# Redesigning a nanobody against a Bacillales phosphohydrolase

The target is a phosphohydrolase from Bacillales, and the sequence shown may be one domain of it.

Target sequence: MKKWDGSAAVVIKEGRLLMVRAKGSSAWSIPSGGIEDNETAKAACCREVWEETGYRVKVESSLFVKKAVKENYDVTTYYFMCTYIGGTIRYHDPDGLIEEVDWKSKEQLHTIELLYPEDAEMLQELLSNEASLY

Starting nanobody: QVKLQESGGGLVQPGESLTLSCAVSVRVQRQAELGWYRQAPGKQREMVASIISGGITNYLDSVKGRFTVSRDNTKNTVKLQMNSLKPEDTAIYYCNARLYKFDRFYDYWGQGTQVTVSS

The structures and the effects on binding below are all computed, presumably reasonable guesses by a predictive model, and none has been measured.

## 1. Positions 27, 30 and 103

The first mutant changes three binder residues, numbered sequentially along the chain: R to P at position 27 and R to I at position 30, both in CDR1, and D to T at position 103 in CDR3. It is inferior to the starting design by the score, so the start remains the running best. R27 forms salt bridges with the target's E36 and E51, and P27 makes no steady contact. R30 pairs with the target's D5, while I30 keeps only contacts with I35, E36 and D37. D103 gives up its salt bridge to the target's K70, though T103 still touches L115 and Y116. The likely common thread is lost charge pairing, but the three mutations can't be separated.

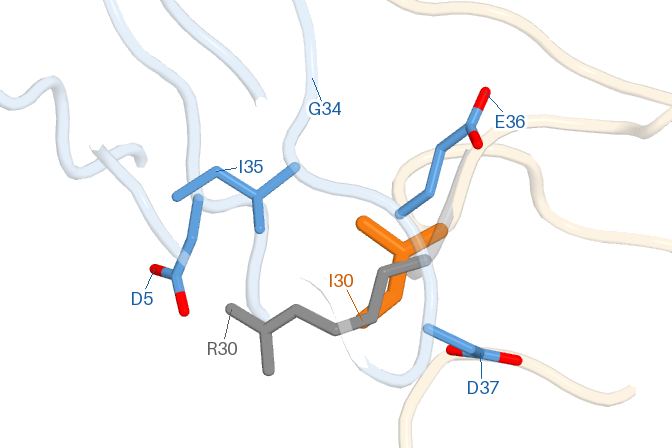
Close-up of R to I at position 30, with the old side chain gray, the new one orange, and the target's D5, G34, I35, E36 and D37 blue. Here and below, any dashes link polar atoms that lie close in one sampled model; the text goes by what most predictions agree on, which may be fewer bonds.

## 2. Position 99

The next mutant carries a single mutation in CDR3, L to R at position 99. It is superior by the score and becomes the running best. L99 sits at the edge of the target's D95 and scarcely reaches it, whereas R99 forms a salt bridge with it. A positive side chain facing an acidic one is probably a better match than a greasy one. Contacts shift elsewhere too: the binder's V2 and V26 now rest against the target's D95 and P94, while R27 loses its salt bridge with E51.

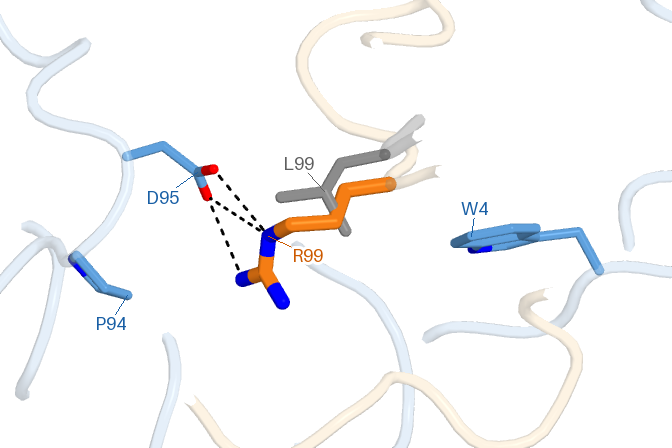
Close-up of L to R at position 99, with the target's W4, P94 and D95.

## 3. Positions 31 and 103

Two mutations come together here: Q to F at position 31 in CDR1 and D to N at position 103 in CDR3. The pair is predicted to be helpful, and both are carried forward. The local contacts don't explain why. Q31 lies against the target's K3 and W4, but F31 has no steady contact. N103 loses the salt bridge to the target's K70 that D103 made, while keeping its contacts with L115 and Y116 and its backbone hydrogen bond to Y116. Elsewhere, the binder's R27 regains its salt bridge with the target's E51, which may contribute.

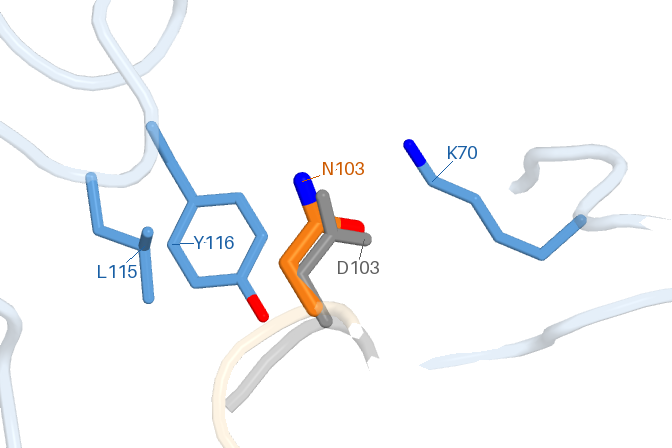
Close-up of D to N at position 103, with the target's K70, L115 and Y116.

## 4. Position 33

This mutant makes one change in CDR1, E to W at position 33. The modelled interaction gets weaker, and the running best stands. In the running best, E33 forms a salt bridge with the target's K2, lies against it, and hydrogen-bonds to Y73. W33 still rests on K2 but has neither polar link. The likely cost is the lost negative charge beside a lysine, which a large aromatic ring doesn't replace.

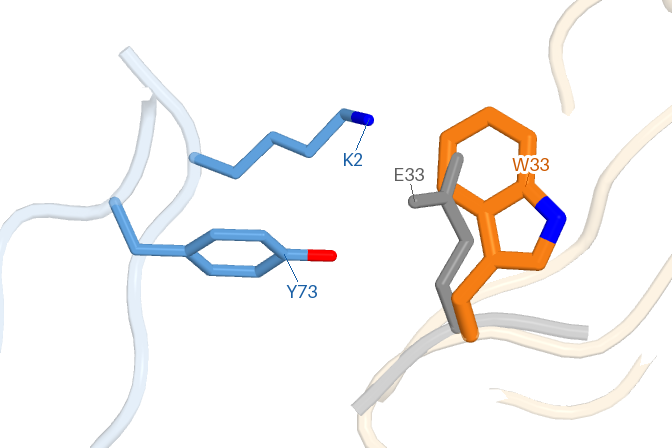
Close-up of E to W at position 33, with the target's K2 and Y73.

## 5. Positions 33 and 100

Here E becomes V at position 33 in CDR1, and Y becomes W at position 100 in CDR3. The result is far inferior by the score, and neither mutation is kept. V33 loses all contact with the target's K2 and only grazes Y73. Y100 sits among the target's W4, K70 and V75; W100 keeps the first two but not V75. The binder's R98 also loses its salt bridge with the target's E71. The missing charge at position 33 probably matters, but this pair can't show how much of the damage comes from the larger ring at position 100.

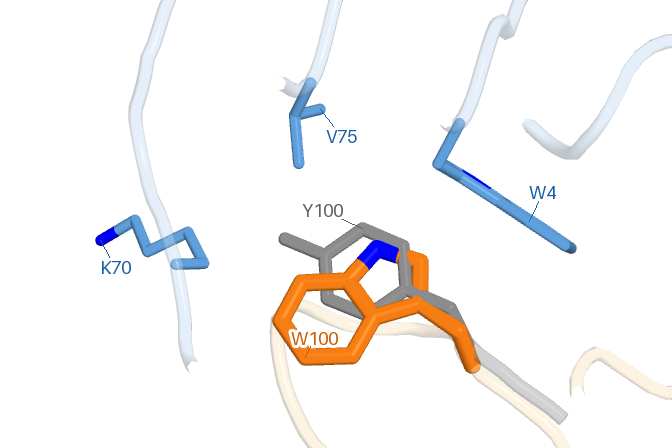
Close-up of Y to W at position 100, with the target's W4, K70 and V75.

## 6. Position 101

The single mutation is K to Y at position 101, in CDR3. It is predicted to be harmless, with no real change either way, so the running best is retained. K101 forms salt bridges with the target's E48 and E52, and its side chain hydrogen-bonds to the backbone of S32. Y101 drops these but hydrogen-bonds to E52, and it still touches E52 and L97. A polar aromatic side chain can apparently stand in for the lysine's charge here.

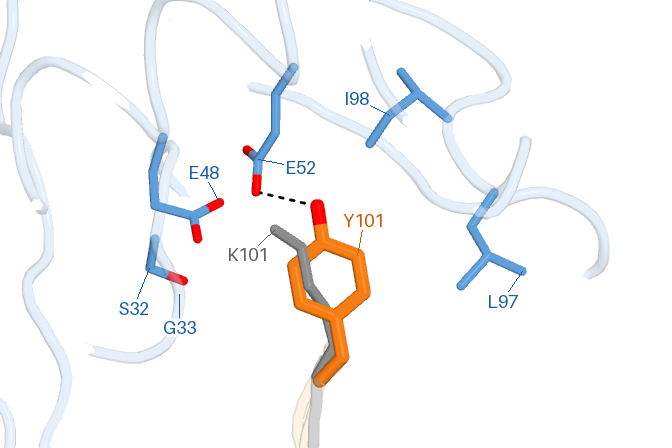
Close-up of K to Y at position 101, with the target's S32, G33, E48, E52, L97 and I98.

## 7. Positions 33, 101 and 106

This mutant places I at three positions: for E at 33 in CDR1, and for K at 101 and Y at 106, both in CDR3. The modelled interaction gets much weaker, and the running best is unchanged. I33 touches the target's Y73 but loses K2. I101 has only slight contact with S32, E52 and L97, and none of the lysine's polar links. I106 still rests against L97, as Y106 does. The likeliest problem is greasy side chains replacing charged ones opposite K2 and the glutamates, though the three effects remain entangled.

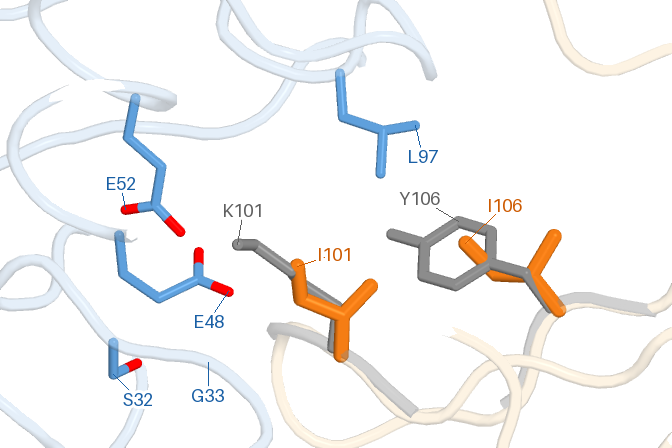
Close-up of K to I at position 101 and Y to I at position 106, with the target's S32, G33, E48, E52 and L97.

## 8. Positions 30, 52 and 54

Three mutations arrive together: R to M at position 30 in CDR1, with I to E at position 52 and G to S at position 54, both in CDR2. The mutant is superior by the score, and all three changes join the running best. R30 has salt bridges with the target's E51, D93 and D95; M30 gives these up and lies against P94 and D95. E52 stays against the target's K2, as I52 did, and S54 has no steady contact. An acidic side chain near K2 is a plausible source of the gain, but nothing here isolates it.

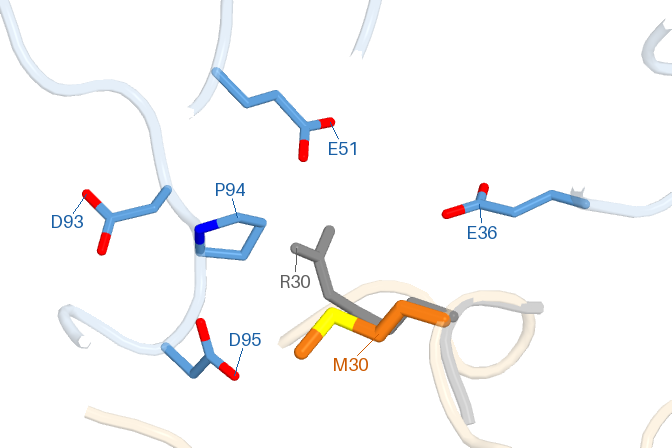
Close-up of R to M at position 30, with the target's E36, E51, D93, P94 and D95.

## 9. Position 103

The mutation is N to D at position 103 in CDR3, which restores the starting residue. The score stays about level, and N103 is kept. D103 regains its salt bridge with the target's K70 but loses a backbone hydrogen bond to that same residue. Both versions touch L115 and Y116 and keep the backbone hydrogen bond to Y116. The two sets of contacts probably offset each other, so the charge seems to bring no net advantage in this design.

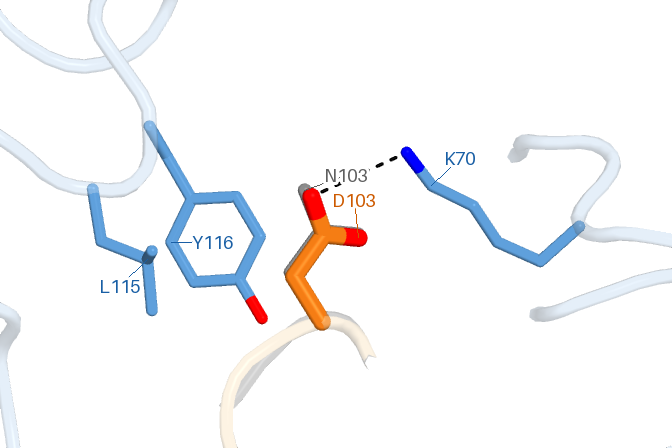
Close-up of N to D at position 103, with the target's K70, L115 and Y116.

## 10. Position 105

One CDR3 residue changes, F to Y at position 105. The mutation is predicted to be harmful and is not adopted. F105 lies against the target's K70, E71 and Y73. Y105 gains a side-chain hydrogen bond to the backbone of K70 but no longer rests on that residue. The binder's R98 loses its salt bridge with E71, and K101 its hydrogen bond to the backbone of S32. The added hydroxyl probably costs more in this greasy contact, and around it, than its one hydrogen bond returns.

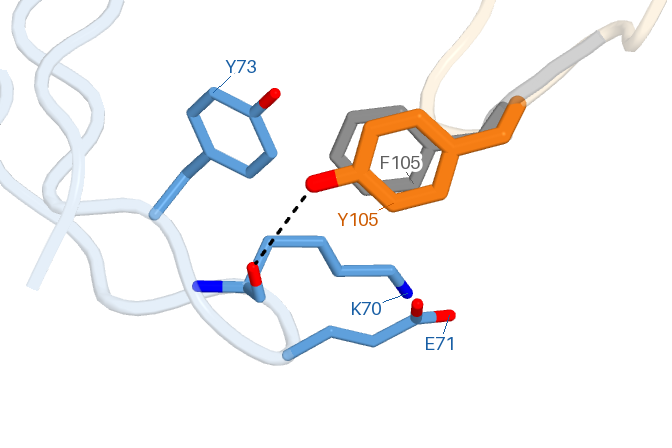
Close-up of F to Y at position 105, with the target's K70, E71 and Y73.

## 11. Position 99

The mutation is R to N at position 99 in CDR3. It leaves the score essentially unchanged, and R99 stays. The salt bridge between R99 and the target's D95 gives way to a hydrogen bond from N99 to the same residue. A polar partner for D95 may therefore be enough, with or without a full charge. Some contacts elsewhere disappear, including the binder's N73 hydrogen bond to D37, without visible cost to the score.

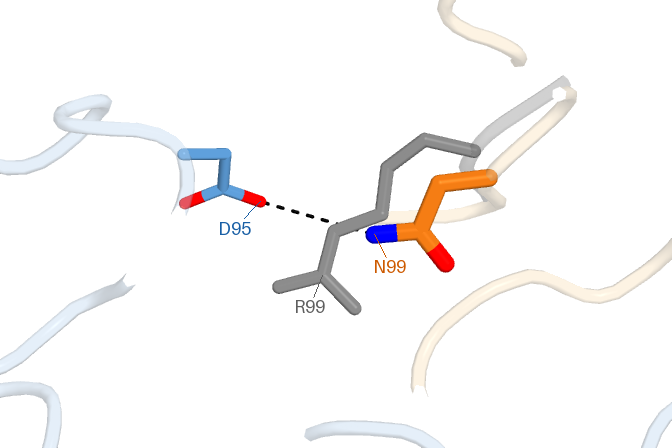
Close-up of R to N at position 99, with the target's D95.

## 12. Positions 32 and 100

This mutant combines A to V at position 32 in CDR1 with Y to Q at position 100 in CDR3. It is inferior by the score, and the running best holds. V32 keeps A32's contact with the target's Y73 and adds one with W4. Q100 still touches W4 but loses K70 and V75. The loss of an aromatic ring at position 100 is the more likely cause, since contacts at position 32 grow, but the pair doesn't prove it.

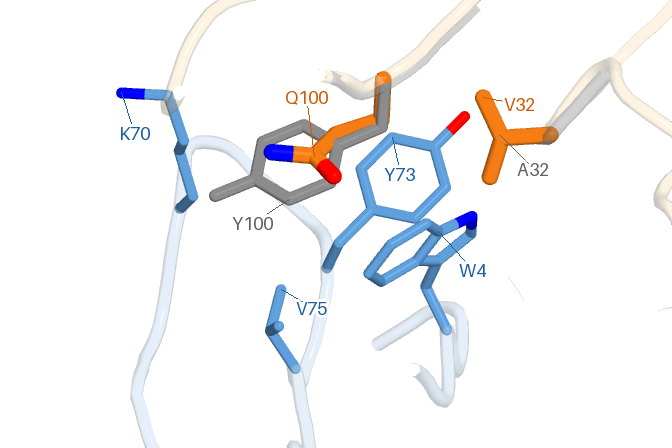
Close-up of Y to Q at position 100 and A to V at position 32, with the target's W4, K70, Y73 and V75.

## 13. Positions 33, 100 and 103

The mutations are E to W at position 33 in CDR1, plus Y to M at position 100 and N to F at position 103 in CDR3. Together they weaken the modelled interaction, and none is retained. W33 only grazes the target's K2 and Y73, without E33's salt bridge. M100 touches W4, K70 and Y73 but not V75. F103 gains contacts with A68, K70 and V75, and keeps both backbone hydrogen bonds. Extra greasy contact evidently doesn't rescue the mutant, and the lost charge at position 33 is a probable contributor.

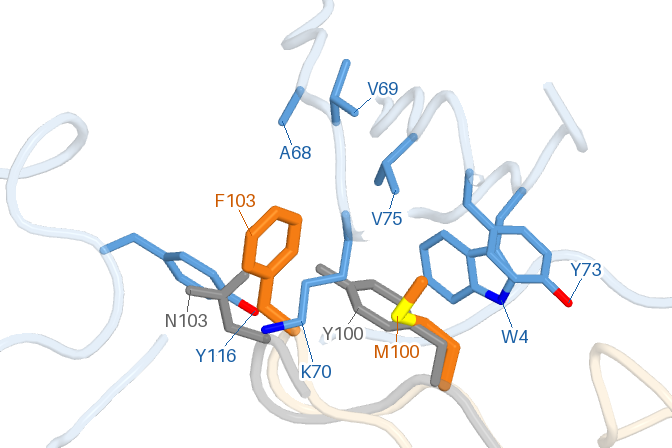
Close-up of N to F at position 103 and Y to M at position 100, with the target's W4, A68, V69, K70, Y73, V75 and Y116.

## 14. Positions 33, 98 and 105

E becomes P at position 33 in CDR1, while R becomes Y at position 98 and F becomes I at position 105, both in CDR3. The combination is predicted to be harmful and is set aside. P33 rests on the target's K2 but lacks the salt bridge and the hydrogen bond to Y73. Y98 loses the salt bridge with E71, and I105 loses K70 while still touching E71 and Y73. Two lost charge pairs probably contribute, though the share of each mutation is unknown.

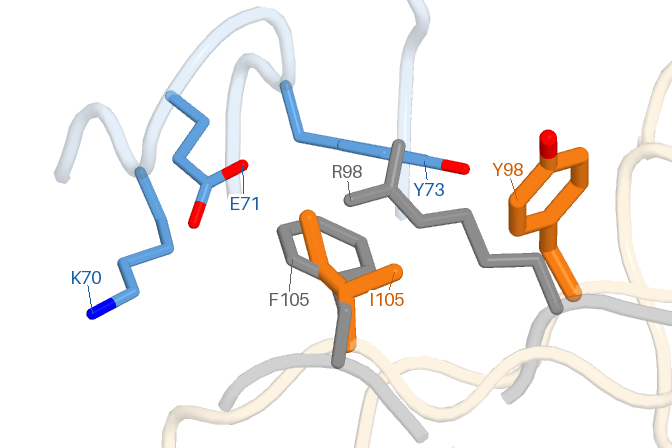
Close-up of F to I at position 105 and R to Y at position 98, with the target's K70, E71 and Y73.

## 15. Position 100

A single CDR3 mutation, Y to S at position 100, is tested alone. By the score this mutant is inferior, and Y100 stays in place. S100 keeps contact with the target's W4 but loses K70 and V75. The small polar side chain is probably too short to cover the surface that the tyrosine ring covers.

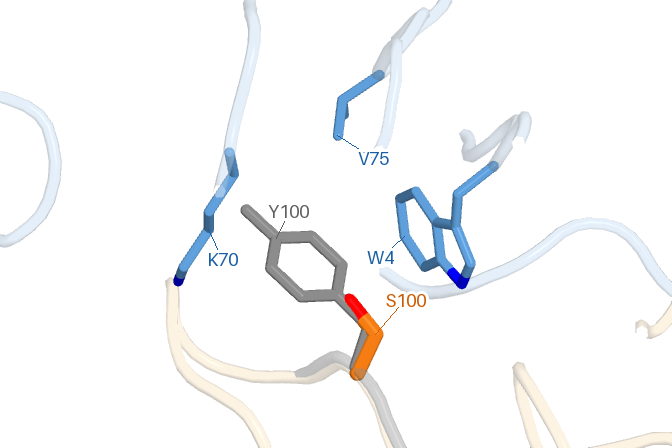
Close-up of Y to S at position 100, with the target's W4, K70 and V75.

## 16. Positions 33 and 105

The last mutant pairs E to W at position 33 in CDR1 with F to W at position 105 in CDR3. The modelled interaction gets weaker, so the running best stands. W33 again only grazes the target's K2 and Y73, and W105 touches E71 and Y73 but not K70. The binder's E52 does gain a salt bridge with K2, which evidently doesn't make up for the loss of E33. The part played by W105 can't be separated out.

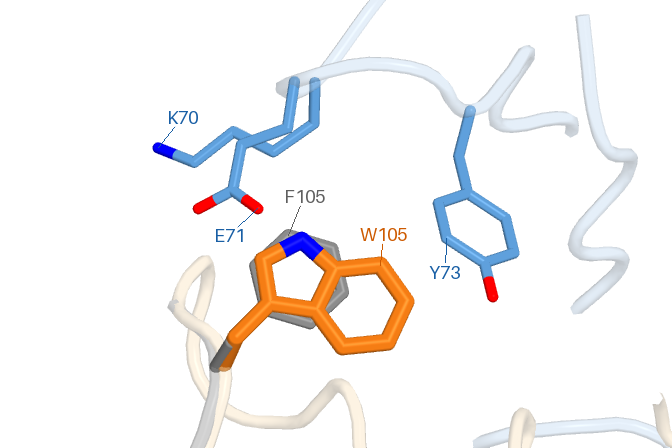
Close-up of F to W at position 105, with the target's K70, E71 and Y73.

## The final design

The overall best is the mutant from section 8. It differs from the start by M30, F31, E52, S54, R99 and N103, and is predicted to be far superior to it.

Final nanobody: QVKLQESGGGLVQPGESLTLSCAVSVRVQMFAELGWYRQAPGKQREMVASIESSGITNYLDSVKGRFTVSRDNTKNTVKLQMNSLKPEDTAIYYCNARRYKFNRFYDYWGQGTQVTVSS

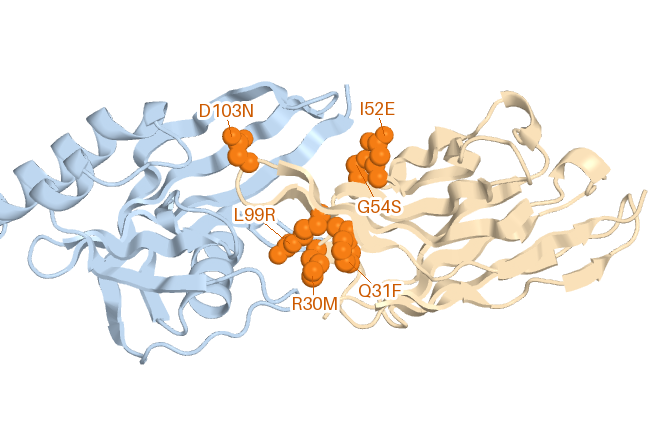
The whole final complex, with the target pale blue, the binder pale orange, and the side chains that differ from the start shown as orange spheres.

## What this target wants from a binder

The predictions favor an acidic side chain at binder position 33, facing the target's K2 and Y73. W alone is inferior there, and every mutant carrying V, I, P or W is too. Position 100 favors tyrosine against W4, K70 and V75: S alone is inferior, and W, Q and M appear only in inferior combinations. Position 105 favors plain phenylalanine. Adding a hydroxyl is harmful by itself, while I and W fail only in company.

Position 99 wants a polar partner for the target's D95: R is superior to L, and N does about as well as R. Position 101 accepts K or Y near E48 and E52, while I appears only in a far inferior triple. Position 103 accepts N or D equally well.

Other lessons are less certain. E52 near K2 and M30 near P94 came in together, so neither can claim the gain. R27 and R98, which pair with target glutamates, were replaced only in inferior combinations. F102 fills a greasy patch formed by V20, A22, L97, I98 and L115, but was never varied.

What the predictions advise against is trading E33 for a greasy or aromatic side chain, shrinking Y100, or assuming that an extra contact or hydrogen bond makes up for a well-matched side chain.